Substitutions in a minibinder against fungal listerin

The target is the fungal E3 ubiquitin-protein ligase listerin.

Target sequence: MANEVKVLYMVDEESMEIVVKIPSQYPLQSVEVLDIRKVGVPDAMWRAWILSIQHTIASQNGSITEALALFKKNVSLHFEGVEACAICYSIISVVDRSLPSKACRTCHNRFHPSCIFKWFATSHGSSCPLCRSLF

Starting minibinder: GNFTVEFANFRLLSEEEVEPLRKTLRKIRDKDRAAGKGNASLLRIRSMIQDKMSKLPESNPEYIQLKEVLDVVLEQIAQ

Computed backbone of the complex, before any changes:
Amino acid sequence: MANEVKVLYMVDEESMEIVVKIPSQYPLQSVEVLDIRKVGVPDAMWRAWILSIQHTIASQNGSITEALALFKKNVSLHFEGVEACAICYSIISVVDRSLPSKACRTCHNRFHPSCIFKWFATSHGSSCPLCRSLF
Amino acid sequence: GNFTVEFANFRLLSEEEVEPLRKTLRKIRDKDRAAGKGNASLLRIRSMIQDKMSKLPESNPEYIQLKEVLDVVLEQIAQ
């Protein structure tokens, strides 16, 4: 019967979750990391964070606690300073679960790709919804 | 955002779990001794476990499991 470490991070009303399964022969046997739910993170970055947990434990003789501290640091930095999209008022896109990544070159406010492209289509232009400058 | 880490379903190793661990460590020891290497692998495993433990408070569930495994390693070294 394996012990588990559940890791949960809340952003807006959404959450990301991983589970680290600890085998009975740990540390002679390395851990298994289950990705349960991802939000607001590109697939490649998420996979790199997961592999980094296993690498820290298996290859660098790190503790599970150390590996999860690194994971926490990566998650915290990724979401640091992120503000909601001013079009939909959400941090996490309901369309593709992404963060606001498209920035106005004048006012620097960020919008979800789906939100800003819809704005361009409905307004028949390419101006920023907030500052009205060319985006 | 809130970051939460929870050790779930955590408990001490049962005898059903400890005995396979003991057998594994005994095989490692016996192989080294037969090759004239004494306890070389077990001493390396001991050092690995002690290094992980040195970075953790004694109340941490990971520390507790590591100490249980360490005790079995020390048992095999002493025999």
């Amino acid at each position: 019967m394996a012990n588990e470490v559940k890791v949960l991070y809340m952003v807006d009303e959404e959450s990301m979750e991983i589970v680290v399964k600890i085998p009975s022969q740990y540390p002679l046997q390395s851990v298994e990391v289950l990705d349960i739910r991802k939000v607001g993170v590109p697939d490649a970055m998420w996979r790199a964070w997961i592999l980094s947990i296993q690498h820290t434990i298996a290859s660098q003789n790190g503790s599970i606690t150390e590996a999860l501290a690194l994971f926490k640091k990566n998650v915290s930095l990724h979401f640091e300073g992120v503000e909601a999209c001013a079009i939909c008022y959400s941090i996490i896109s309901v369309v593709d679960r992404s963060l606001p990544s498209k920035a106005c070159r004048t006012c620097h406010n960020r919008f979800h790709p789906s939100c800003i492209f819809k704005w361009f289509a409905t307004s028949h232009g390419s101006s920023c919804p907030l500052c009205r400058s060319l985006f | 955002g809130n970051f939460t880490v929870e050790f779930a379903n955590f408990r001490l190793l049962s005898e059903e779990e400890v005995e396979p661990l003991r057998k594994t460590l005994r095989k490692i020891r016996d192989k080294d001794r037969a090759a004239g290497k004494g306890n070389a692998s077990l001493l390396r495993i001991r050092s690995m476990i002690q290094d992980k433990m040195s970075k953790l408070p004694e109340s941490n569930p990971e520390y507790i499991q590591l100490k249980e495994v360490l005790d079995v390693v020390l048992e095999q070294i002493a025999q």

All structures and changes in binding described here are predicted, and none has been measured.

The mutant F3->Y/K52->G/L56->M/E62->A is a far poorer predicted binder than the starting design. Y3 keeps the strand contacts of F3 with target V7, Y9, F71, K72 and V75. G52, however, gives up the lysine's contact with target P27 and its hydrogen bond to the target G62 backbone, and M56 no longer reaches target T65. In helix 3, A62 loses the glutamate's hydrogen bonds to target Y26, I64 and T65. These lost polar contacts are the likeliest cause.

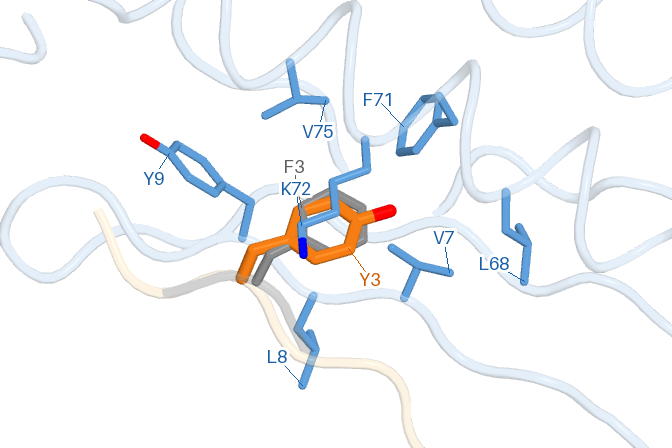
F3->Y amid target V7, Y9, F71, K72 and V75, with the old side chain gray, the new one orange and target residues blue. The close-ups each come from a single predicted structure, whose polar contacts are dashed; some don't hold up in repeat predictions, and the text doesn't count them.

With F3->V/A8->Y/L25->W/K52->L, computed binding goes down sharply from the start. The mutant cannot be placed reliably on the target, so its contacts are unknown. It alters residues that met target Y9, K6, L28 and G62, among others, and no single substitution can be blamed.

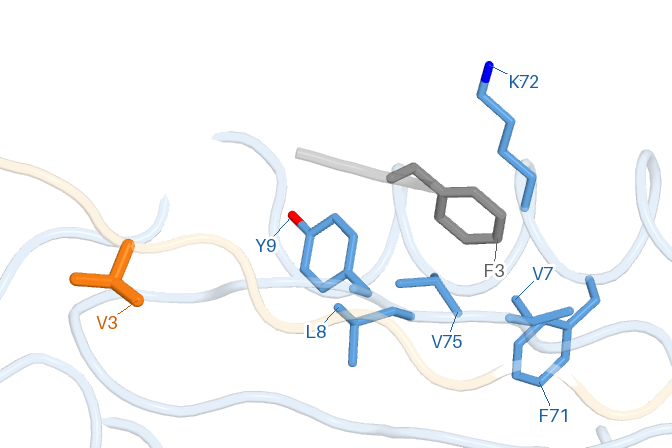
F3->V near target V7, Y9 and F71, with the mutant laid onto the earlier design's pose.

T4->I/E6->K/F7->Y/P20->A comes out ahead in the prediction and becomes the best design so far. Binder positions 4 and 6 keep their backbone hydrogen bonds to target L8 and K6, as expected of paired strands, and Y7 rests against target V5 as F7 did. In helix 1, A20 forms a backbone hydrogen bond to target Q25, which the proline only grazed. Alanine supplies the amide hydrogen that proline lacks and suits a helix better, which may contribute.

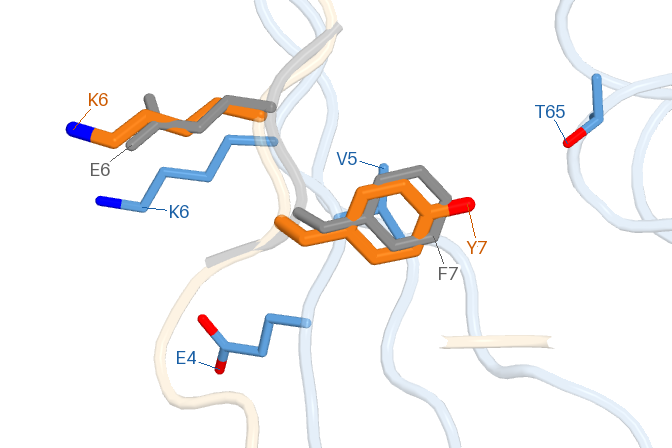
F7->Y and E6->K beside target E4, V5, K6 and T65.

K6->Y/A8->M/R11->Y/E17->R leaves computed binding about level with the best design so far and is not kept. Y6 adds contact with target K6 and L8, M8 lies against target E4, and R17 hydrogen-bonds to the backbone of target S24 and Y26. Y11 loses the arginine's hold on target M1 and N3, so gains and losses may cancel.

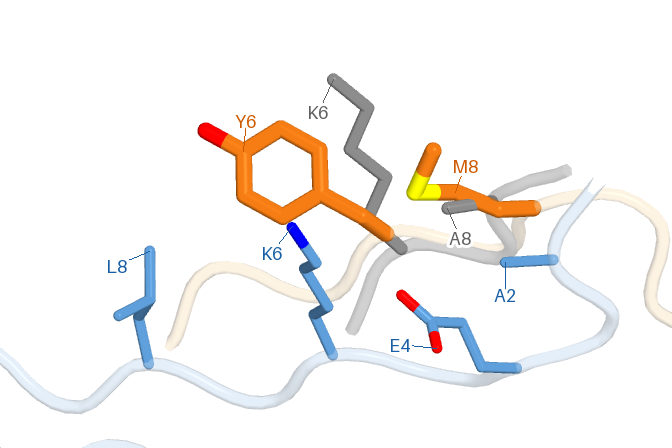
K6->Y and A8->M with target A2, E4, K6 and L8.

The modelled interface is likewise little changed by L21->I/I49->M, which is set aside. I21 sits closer to target Q25 than the leucine did, and M49 in helix 2 covers target P27 as the isoleucine did. Both exchanges preserve hydrophobic character.

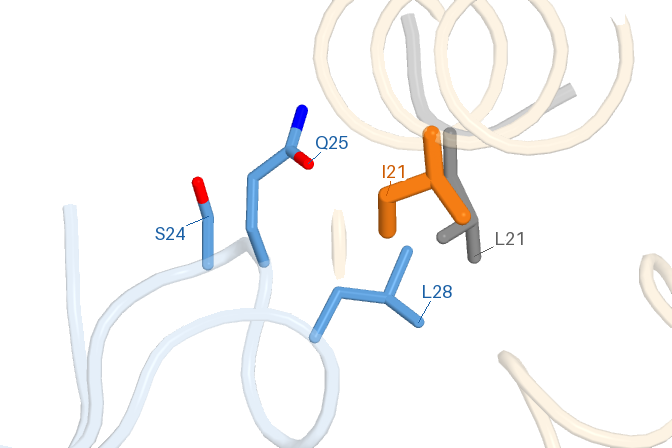
L21->I next to target S24, Q25 and L28.

E17->I/A20->L comes out behind the best design so far in the prediction. I17 still touches target S24, but L20 trades the backbone hydrogen bond to target Q25 for simple contact. Larger hydrophobic groups on helix 1 may be a poor match for this polar stretch of target loop.

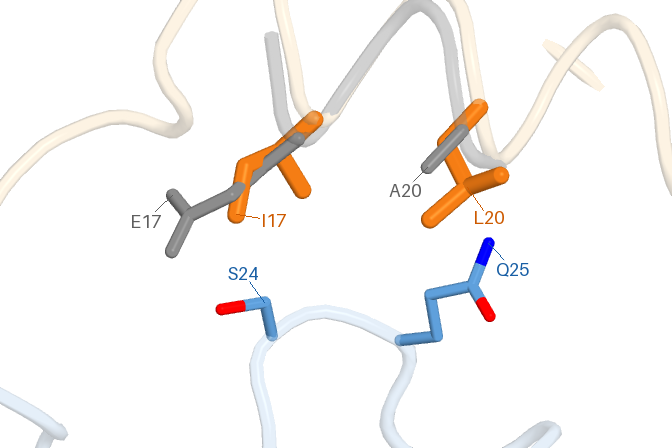
E17->I and A20->L facing target S24 and Q25.

N2->V makes no appreciable difference to predicted binding and is not adopted. Valine keeps the strand's backbone pairing with target M10, while losing the asparagine's side-chain bond to that residue and its contact with target Y9. The asparagine side chain therefore seems dispensable.

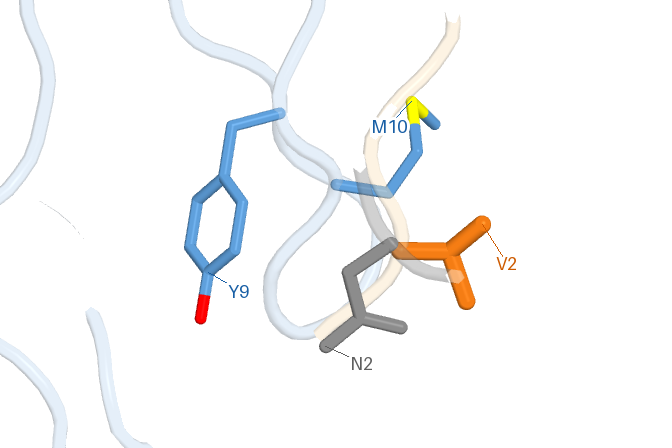
N2->V beside target Y9 and M10.

Computed binding also holds steady with L13->K, and the leucine stays. In this binder loop, a hydrogen bond to the target S24 backbone replaces nonpolar contact with the same residue, apparently an even exchange.

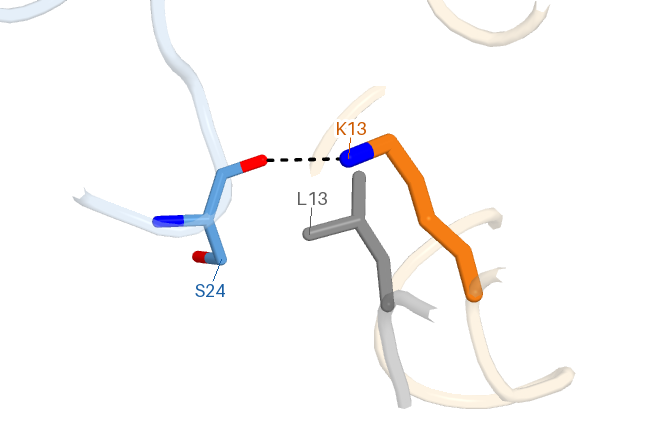
L13->K and target S24.

F3->Q draws level with the best design so far in the prediction, without replacing it. Glutamine retains contact with target Y9 but lets go of target V7, F71 and K72. Despite its broad contacts, the aromatic ring appears to be optional, although new contacts elsewhere, including binder F10 with target I64, may compensate.

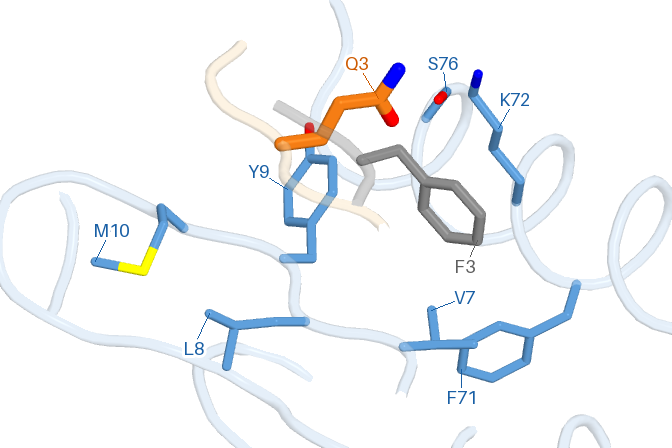
F3->Q among target V7, Y9, F71 and K72.

The modelled interface deteriorates greatly with L25->K/D51->H/N60->T/Q65->I. K25 still meets target L28, though it brings a charge to a hydrophobic contact. H51 touches target N61 without the aspartate's hydrogen bond, T60 loses the bond to target T65, and I65 cannot reproduce the glutamine's bonds to target N3 and the P23 backbone. The combined loss of polar partners plausibly accounts for the drop.

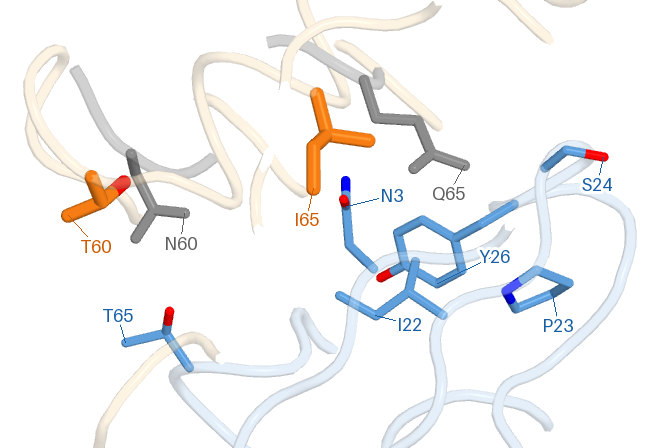
Q65->I and N60->T with target N3, P23, Y26 and T65.

N2->K/I49->M is a better predicted binder and takes over as the best design so far. K2 keeps only the backbone pairing with target M10, and M49 stays against target P27. Elsewhere, binder L56 and E62 regain, respectively, a contact and a hydrogen bond with target T65, but both also return in mutants that fare worse, so the contacts do not explain the gain. I49->M gave no benefit alongside L21->I, which hints at a role for K2, but the lysine is not tested alone.

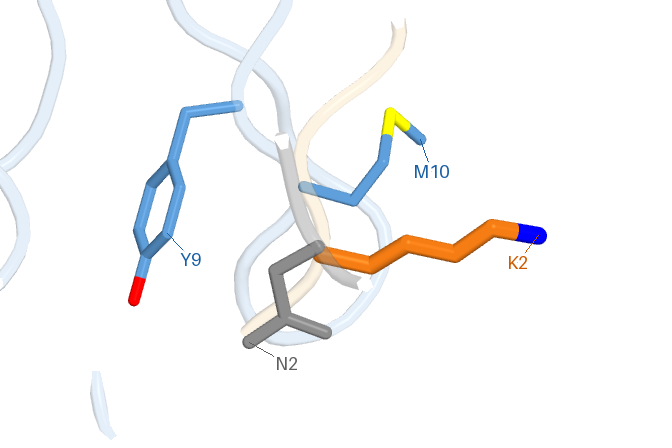
N2->K beside target Y9 and M10.

Against this new design, computed binding goes down with R11->L/Q65->D. L11 loses the backbone hydrogen bond to target N3. The shorter D65 contacts target M1 instead of bonding to target N3 and P23, and the salt bridge from binder K55 to target E66 also disappears. Leaving target N3 without these partners is a likely cost.

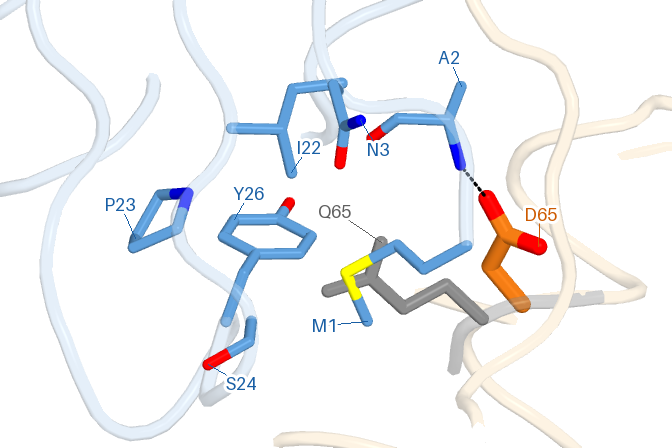
Q65->D near target M1, N3 and P23.

V5->I/A8->F/F10->M/Q65->Y comes out about even in the prediction and is not carried forward. I5 loses contact with target V7, F8 exchanges backbone pairing with target E4 for contact with target V5, and M10 keeps target I22 but not N3. Y65 lies against target Y26 and hydrogen-bonds to the backbone of target S24 and Y26. Unlike isoleucine or aspartate here, tyrosine finds replacement bonds, which may be why it is tolerated.

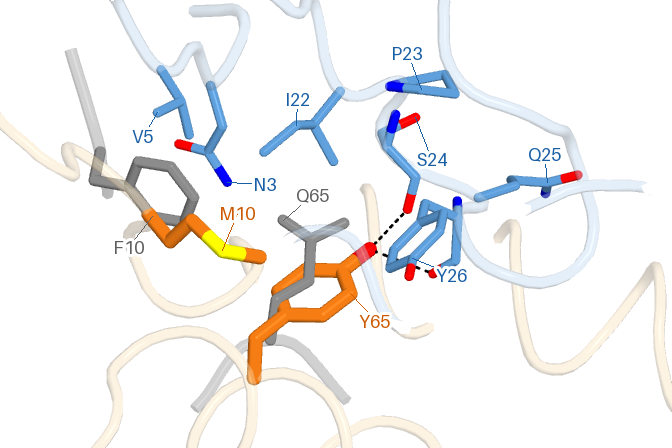
Q65->Y and F10->M with target N3, I22, S24 and Y26.

K52->S/E62->V is a poorer predicted binder than the best design so far. Serine is too short to keep the lysine's contacts with target N61 and G62. Valine has no acceptor to replace the carboxylate's bonds to target Y26, I64 and T65. Neighbouring bonds from binder M48 and N60 also vanish, suggesting that the whole polar patch loosens.

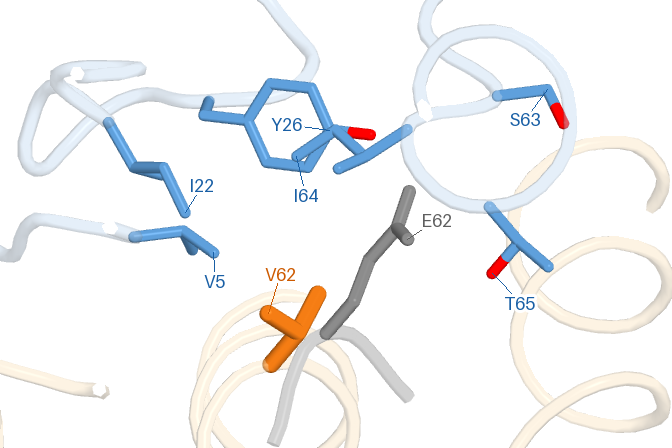
E62->V facing target Y26, S63, I64 and T65.

G1->M/K6->Y/K52->W/N60->Y falls far behind in the prediction. M1 gains contacts with target Y9, V11 and F79, and Y6 with target K6 and L8. W52 spreads over target P27, N61, G62 and S63, bonding to the N61 backbone instead of G62. Yet binder M48 and D51 lose their hydrogen bonds to target N61, and Y60 loses the bond to target T65. The added bulk probably disturbs this network more than the extra contact can repay.

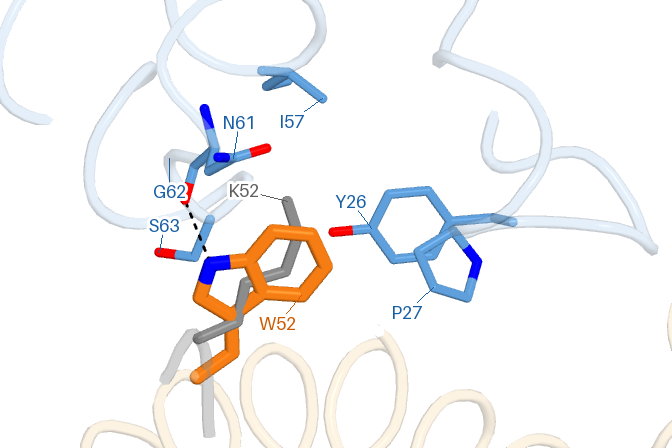
K52->W against target P27, N61, G62 and S63.

The modelled interface improves with A8->P, and the substitution is kept. Proline, in the loop after the binder's strand, gives up the backbone hydrogen bond to target E4 and the contact with target K6, while binder R11 regains contact with target M1. These contacts do not readily explain the gain. Proline may instead stiffen the loop in a shape suited to the target.

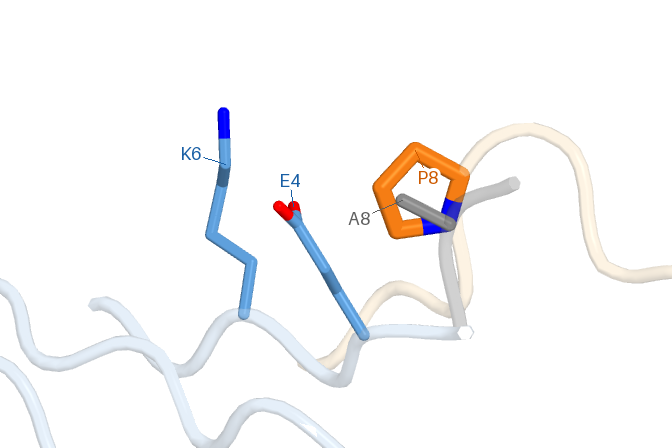
A8->P beside target E4 and K6.

The best design overall carries N2->K/T4->I/E6->K/F7->Y/A8->P/P20->A/I49->M. It is a far better predicted binder than the start, and its interface is modelled with confidence.

Final minibinder: GKFIVKYPNFRLLSEEEVEALRKTLRKIRDKDRAAGKGNASLLRIRSMMQDKMSKLPESNPEYIQLKEVLDVVLEQIAQ

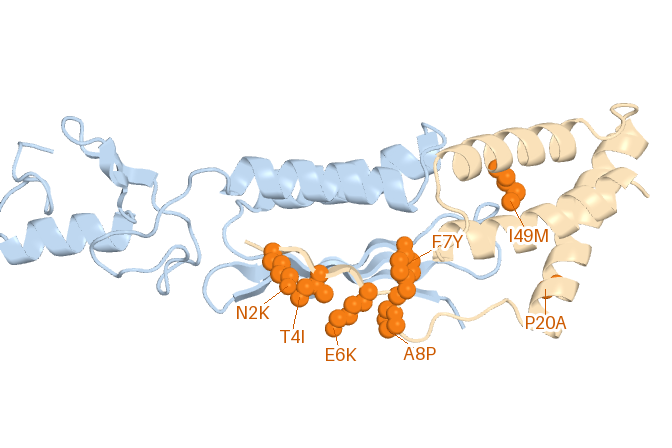
The final complex, with the target pale blue, the binder pale orange and side chains that differ from the start as orange spheres.

The predictions favor a binder strand whose backbone at positions 2, 4 and 6 pairs with target M10, L8 and K6. Side chains on this strand can vary, even at F3, and proline at binder position 8 is the one gain shown in isolation. Alanine at position 20 suits target Q25, while hydrophobic binder L25, I45, M49 and L66 cover target Y26, P27 and L28.

The least tolerant region appears to be the polar patch at target N61 to E66, together with Y26. Here the predictions favor binder D51, N60 and the carboxylate of E62 as hydrogen-bond partners, and the long, flexible K52. Binder position 65 seems to need a long side chain able to donate a hydrogen bond, such as glutamine or tyrosine. Every mutant that replaces D51, K52, N60 or E62 is a poorer predicted binder, although always with other substitutions present. On that evidence, the changes to avoid are shortening these side chains, making them nonpolar or crowding the patch with aromatic rings.